# Reading a minibinder interface on a RimJ/RimL acetyltransferase

The surface our binder covers is a hydrophobic patch of helix and strand, flanked by two stretches of exposed backbone. It belongs to a RimJ/RimL-family protein N-acetyltransferase from Streptosporangiales.

Target: MVLIAHLETRQVALQPAEAADGLSFYQLLLRLGLHSLPSMESFLKSFEERPETLAAVFAIRLRENGELLGFGSLQERDRAGHIQVGLFMETERVRRGVGAEAMMLLVNYAFAVWPELRKVYFLTTDASLPRFGSALLATPREASLPAHVFFRGRLWDLHFYAVGRGEWERVGARLLGRLAGVAGV

Starting binder, 66 residues: DDYDYRLRLRNKRGRDYYIYIDDYSIVIYDEDGDEVFRYERRDGRKFNFFSALFFLLNILQLLRLD

This is the structural model for those sequences.
Amino acid sequence: MVLIAHLETRQVALQPAEAADGLSFYQLLLRLGLHSLPSMESFLKSFEERPETLAAVFAIRLRENGELLGFGSLQERDRAGHIQVGLFMETERVRRGVGAEAMMLLVNYAFAVWPELRKVYFLTTDASLPRFGSALLATPREASLPAHVFFRGRLWDLHFYAVGRGEWERVGARLLGRLAGVAGV
Amino acid sequence: DDYDYRLRLRNKRGRDYYIYIDDYSIVIYDEDGDEVFRYERRDGRKFNFFSALFFLLNILQLLRLD
């Protein structure tokens, strides 16, 4: 199946991060309350020269008004055919489903751009439910590291959820096509 | 010193957390000095600043440090 590398739905757009987006990212970190960051100059240089393990970074914007909602990442691409997805949304509850749509766009992009990829991993703990959509919540939990994350006086399992290419092509890509407004899905 | 990066997070309720990152770990202490988060990487891969940052952002979002 040939996947279309959708970068937007009707609600949300993924914009490949450019060097100039480093400033927006830095400002977002400051708004989160992160202090003692490297200097802005050092951060921007590192963002421009980002490491090979960070295979893609996207600014996530609301299509309605261009508002920056957060950043998405695809990292740790491996010769064994897997990659790890990350999603951070500052205002995820402002529009229902925007986080889920952003996650679907990221997963789809990974499979569309790297034909050899077989799996996209998302990591989470028992402490939280994924907030990125019901399709990802139905994803098989492929592995767990028991008692691997210490948080608030407890040990939590770290779970690896795997979205498989076959499963994505069968179900996810079709759903995303409808959300991106592609006729004839 | 012992860590590659040292960050401070002030959440929306005004509480401070101290974040320490080295090649293979992320540790967070609250303002009382109690350890509230620890993750040690077991896959032999080193954190760089951005891989640690994105991991941290995902964990903070999922764990709701407030």

All structures here, and all verdicts on whether binding rises, falls or holds, come from computation rather than measurement.

The binder's helix lays F49, F50, L53, F54 and L57 against a patch including target F25, L29, F43 and F88. Its first strand pairs with target G33 and H35, and its fourth with target F150 and R152. Each candidate is compared with the template, the best design so far.

## R6→K and R8→K

Swapping in R6→K and R8→K is predicted to leave binding about the same, so the template stays. Both lie in the first strand. Position 6 only grazes target S36 either way, and position 8 keeps its backbone hydrogen bond to target H35, which needs no particular side chain.

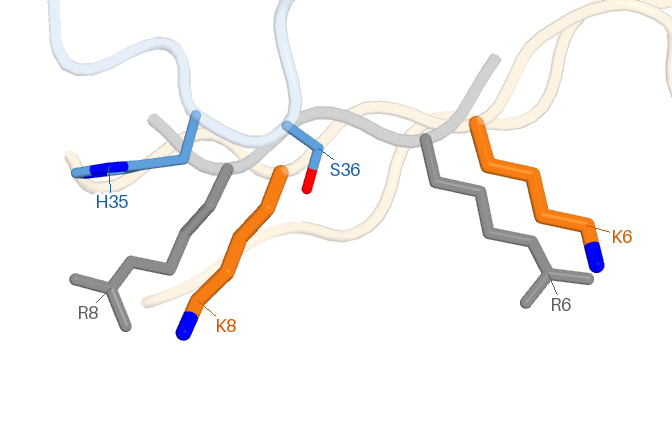
R6→K and R8→K beside target H35 and S36, with old side chains gray, new ones orange and target residues blue. These views use one predicted model apiece and draw its polar contacts as dashes; some don't hold up in repeat predictions, and the text doesn't count them.

## L7→I, F50→M and Q61→F

Carrying L7→I, F50→M and Q61→F, the binder is predicted to bind better, and all three enter the template. In the first strand, I7 adds target L34 to its contact with L37. In the helix, flexible M50 keeps the phenylalanine's partners and adds target R50. F61 gives up a hydrogen bond to target M89's backbone but packs against F88, M89, T91 and F132. Broader nonpolar packing plausibly helps, though we cannot apportion the credit.

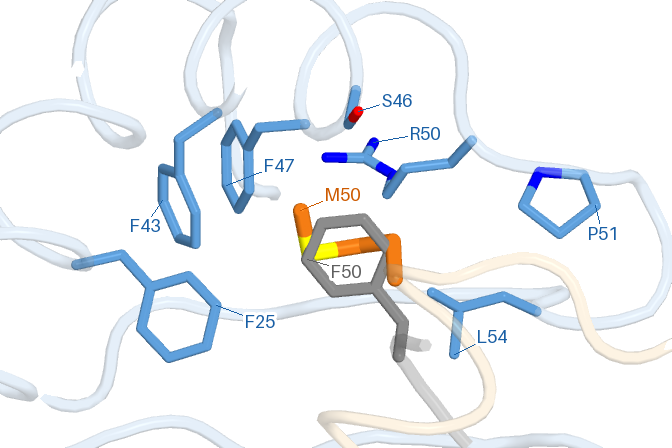
F50→M among target F25, F43, S46, F47, R50 and L54.

## R8→K and S51→D

My read on R8→K with S51→D is a probable gain in predicted affinity, and both are kept. K8 retains the backbone pairing with target H35 but loses a bond to S36. On the helix, S51 hardly reaches the target, whereas D51 hydrogen-bonds to target T53 and makes a backbone-mediated bond with Q75. These bonds may outweigh repulsion from target E76, although D51 is not tested alone.

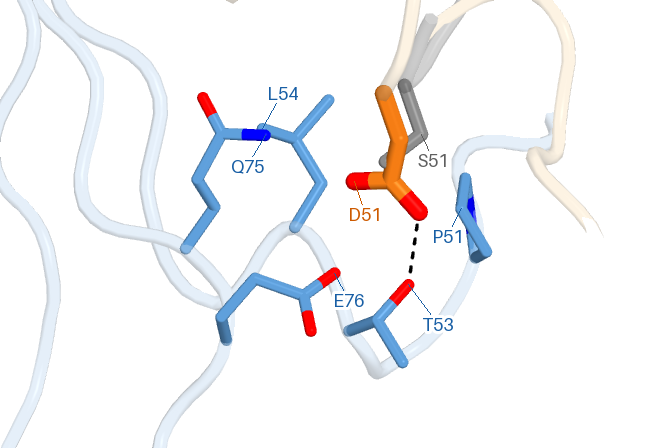
S51→D near target P51, T53, L54, Q75 and E76.

## I19→L and V36→L

The binder is changed by I19→L and V36→L. What follows for modelled binding is severe impairment, with no reliable placement on the target. Template I19, in the second strand, brushes target L34, while V36, in the fourth, pairs with and packs against target F150. Both substitutions remove β-branching, which favors strands, so the sheet may suffer.

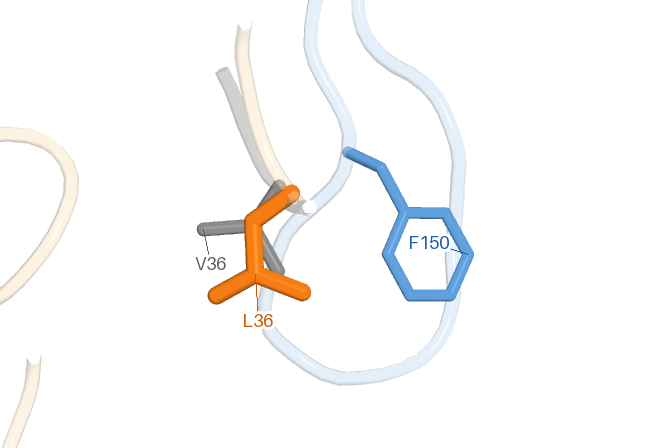
V36→L beside target F150, with the variant laid onto the template's pose.

## Y18→T and N48→T

The computed affinity of the Y18→T, N48→T variant comes out ahead, making it the template. Position 18, in the second strand, has no persistent target contact, and position 48, just before the helix, rests on target P51 either way. The contacts do not explain the gain.

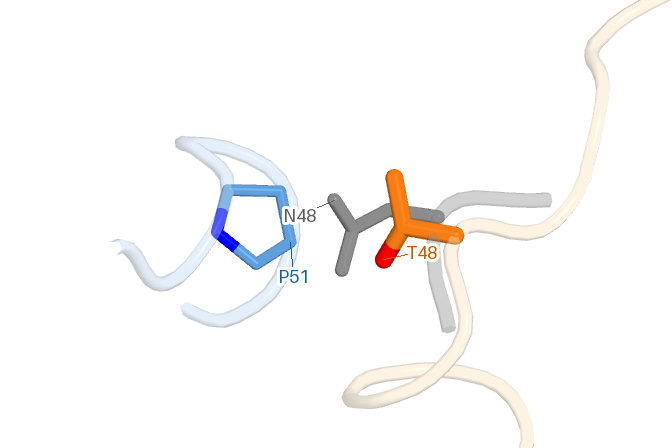
N48→T beside target P51.

## R6→K and L62→Q

Swapping in R6→K and L62→Q is expected to weaken binding. Position 6 still skims target S36. Near the helix's end, L62 packs against target L123 and T124, whereas Q62 hydrogen-bonds to T124 and loses L123. That may be a poor exchange in this setting.

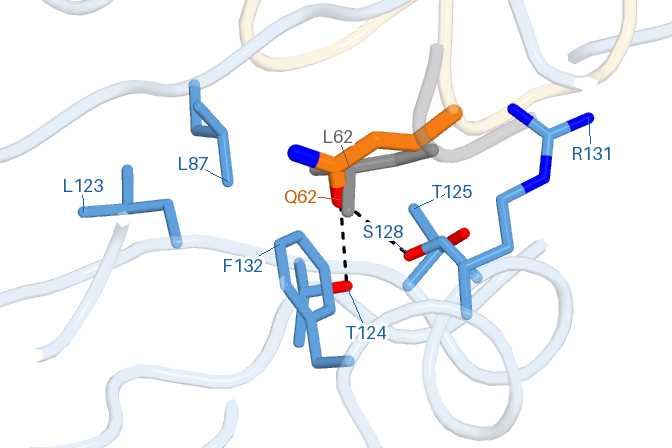
L62→Q near target L123, T124, T125 and S128.

## D4→N and D43→S

Carrying D4→N and D43→S, the binder is predicted to bind worse than the template. Position 4 has no lasting target contact, and loop residue S43 removes a like-charge encounter with target E76, which ought to help. Binder Y5 loses its packing on target P38, but the cause of the decline is unclear.

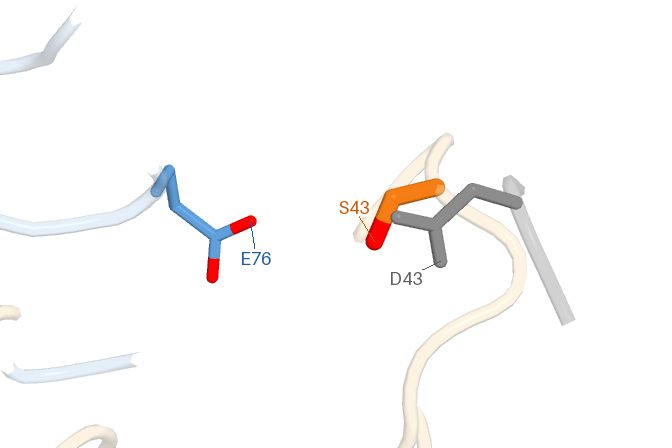
D43→S beside target E76.

## E40→P and L62→Q

For E40→P with L62→Q, my read is a probable large loss in predicted affinity. Position 40, in the fourth strand, makes no steady target contact as either residue. Q62 leaves target L123 and T124 for F122, and binder N58 loses its hydrogen bond to target L87's backbone, suggesting that the helix sits differently.

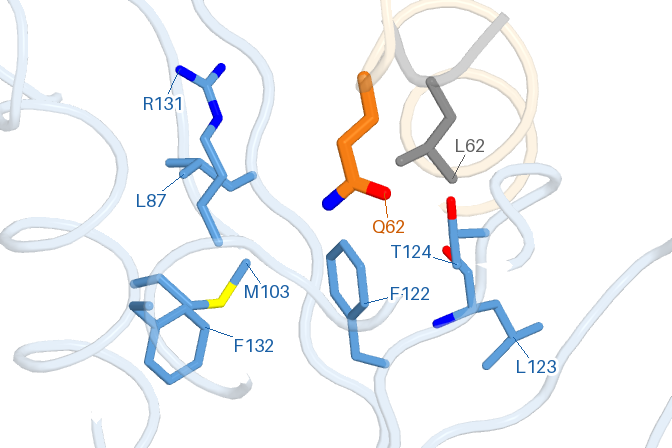
L62→Q near target L87, F122, L123 and T124.

## N58→R and L62→P

The helix is changed by N58→R and L62→P, and the modelled consequence is impaired binding. R58 reaches target Q75 and Q84 but gives up the bond to L87's backbone. P62 scarcely meets target T124 and T125, and binder F55 loses target Q84 and L123. Proline lacks the backbone NH a helix uses, so local distortion is plausible.

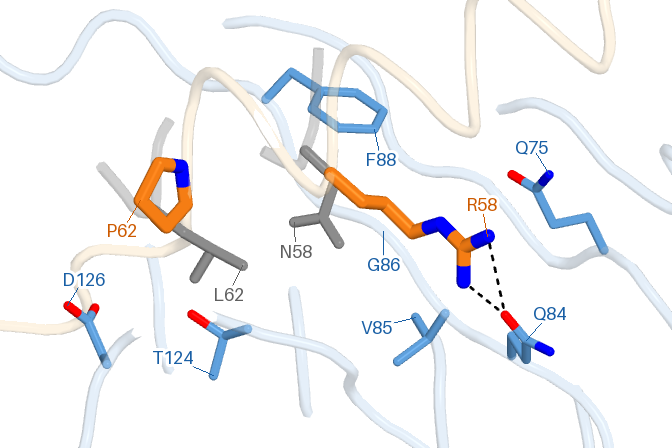
N58→R and L62→P near target Q75, Q84, G86 and T124.

## F37→H and L62→E

The predicted affinity of the F37→H, L62→E variant falls far behind, and no dependable complex emerges. In the template, fourth-strand F37 packs on target V149 and L158, and L62 on target L123 and T124. Both contacts would now involve more polar side chains, which are costly to shield from water.

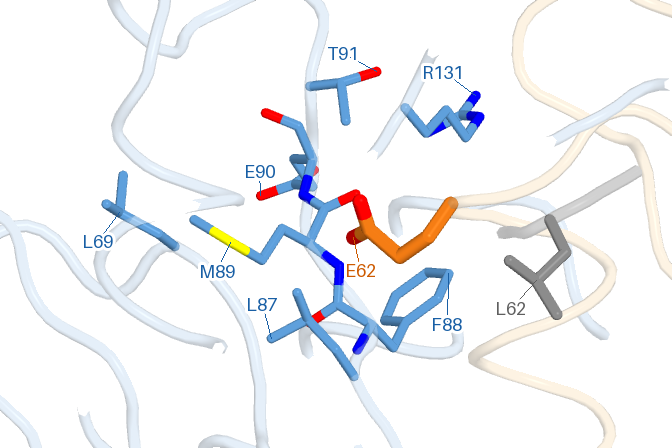
L62→E near target L87, F88, M89 and R131, with the variant laid onto the template's pose.

## N11→D and R42→K

Swapping in N11→D and R42→K is predicted to make a much weaker binder. First-strand position 11 has no regular target partner, and loop position 42 loses only a glancing touch on target P146 and H148. Farther away, binder F55 loses target L123 and binder N58 loses target L87. The local contacts cannot account for so large a drop.

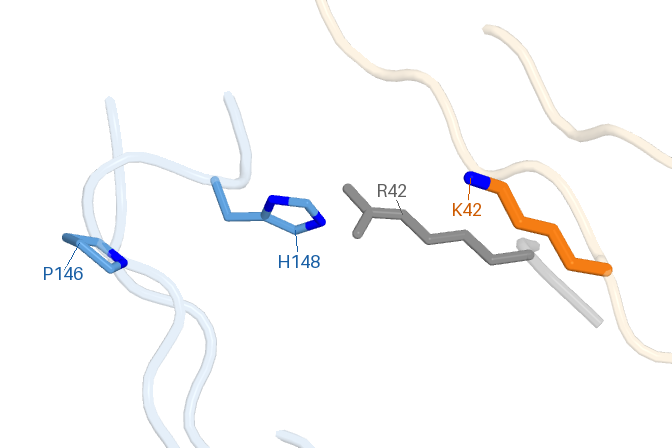
R42→K near target P146 and H148.

## E40→P, R42→I and L62→Q

Carrying E40→P, R42→I and L62→Q, the binder does far worse in predicted binding. P40 grazes target H148 and I42 packs against it, but Q62 has no steady target contact and binder F55 loses target Q84. The new loop packing apparently does not compensate for losses along the helix.

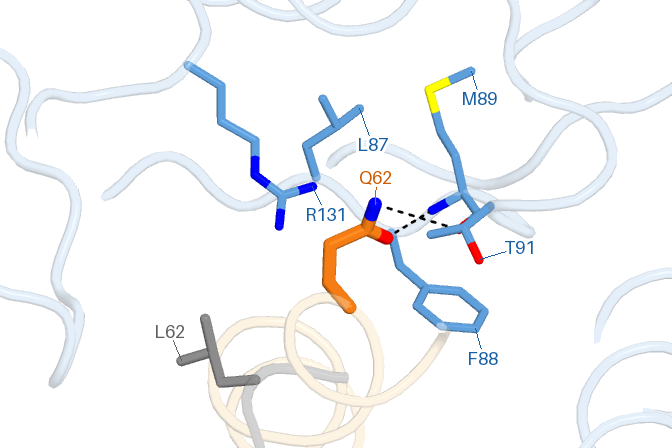
L62→Q near target L87, F88, M89 and R131, with the template laid onto the new pose.

## E40→P and D66→I

My read on E40→P with D66→I is a probable gain in predicted affinity, and both join the template. P40 again lacks a steady contact. At the C-terminus, D66 hardly touches target F88 and M89, whereas I66 packs against L32 and F88, a natural setting for a nonpolar side chain. Binder F54 also gains target F88. Notice that P40, present in two poor candidates, is tolerated in this combination.

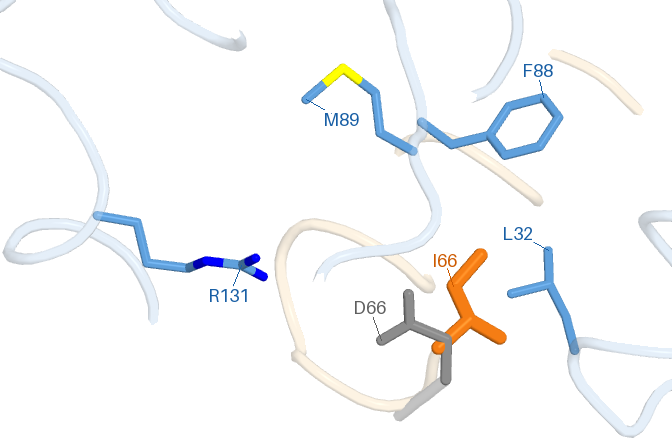
D66→I near target L32, F88 and M89.

## E35→L and L62→Q

The binder is changed by E35→L and L62→Q, with no net effect on computed binding, so the template stands. Loop position 35 merely brushes target F150 either way. Q62 again loses target L123 but hydrogen-bonds to T124 and, through backbone, to S128. Binder N58 gains a bond to target L123, and binder R45 a salt bridge to target E76. Glutamine's cost therefore seems to depend on context, perhaps on compensating polar contacts.

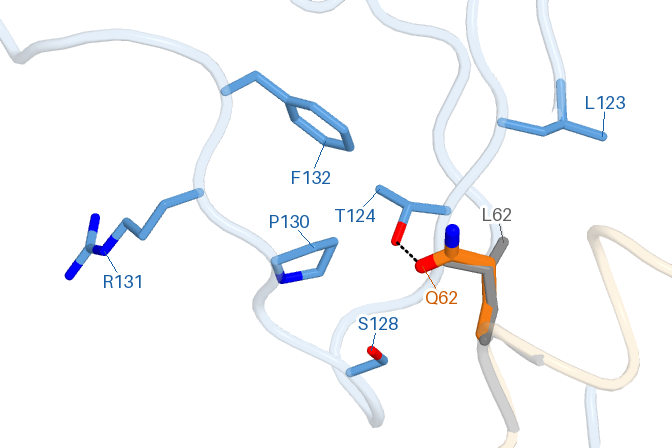
L62→Q near target L123, T124, S128 and R131.

## L9→R and L63→Y

The predicted affinity of the L9→R, L63→Y variant comes out far behind, without a trustworthy pose. Template L9, in the first strand, packs on target G33 and L34, and helical L63 on target V149. Charge at the first site or bulk at the second could disrupt those fits.

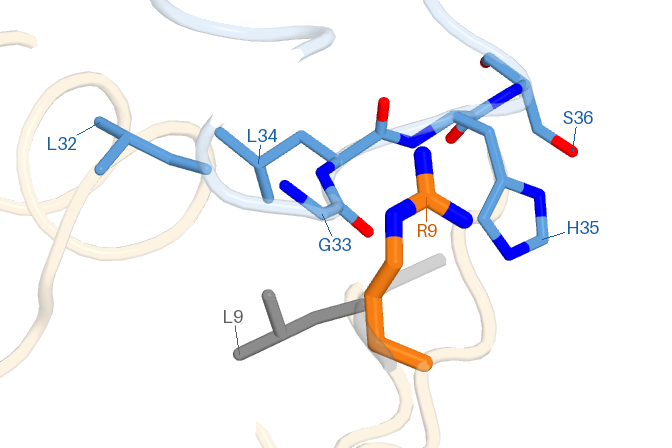
L9→R near target G33, L34 and H35, with the variant laid onto the template's pose.

## K12→R, I59→M and L62→G

Swapping in K12→R, I59→M and L62→G is expected to weaken binding greatly. Loop residue R12 preserves the salt bridge to target E92, and helical M59 packs on target L123, which I59 only grazes. G62 trades leucine's packing for a backbone bond to target T125, while binder D51 loses contacts with target T53 and Q75. Glycine may both leave a gap and loosen the helix.

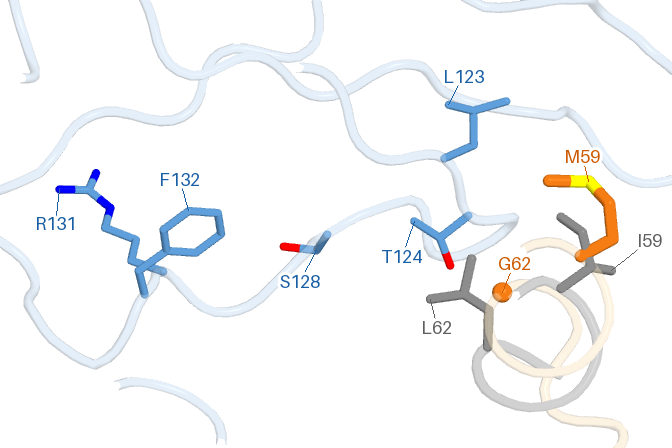
I59→M and L62→G near target L123, T124 and S128.

## What the target asks of a binder

The best design is the template formed with E40→P and D66→I, which also carries L7→I, R8→K, Y18→T, N48→T, F50→M, S51→D and Q61→F. Its modelled interface is confident, and its predicted binding is far better than the starting binder's.

Final binder: DDYDYRIKLRNKRGRDYTIYIDDYSIVIYDEDGDEVFRYPRRDGRKFTFMDALFFLLNILFLLRLI

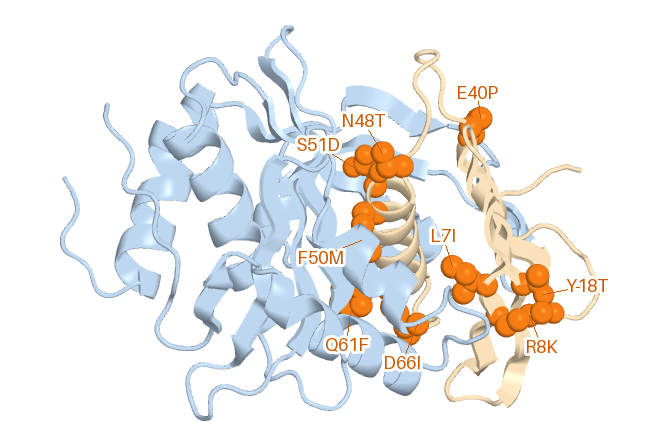
The final complex, with the target pale blue, the binder pale orange and side chains that differ from the start as orange spheres.

The predictions favor a nonpolar helix face: binder F49, M50, L53, F54 and L57 over the patch around target F25 and F43, with F61 and I66 against target F88. Beside it, they favor short hydrogen-bonding side chains, binder D51 for target T53 and Q75, and binder N58 for target L87's backbone.

They also favor backbone pairing on both flanks, from binder K8 and R10 to target H35 and G33, and from binder V36 to target F150. Nonpolar binder I7, L9, V36, F37 and L63 pack alongside, while binder K12 and R41 supply positive charge for target E92 and E76.

Leucine is the safest choice at binder position 62, since glutamine at best breaks even and candidates with proline, glutamate or glycine all decline. The predictions also caution against removing β-branching from the binder's strands or putting polar groups into its nonpolar contacts, although each warning rests on substitutions made in combination.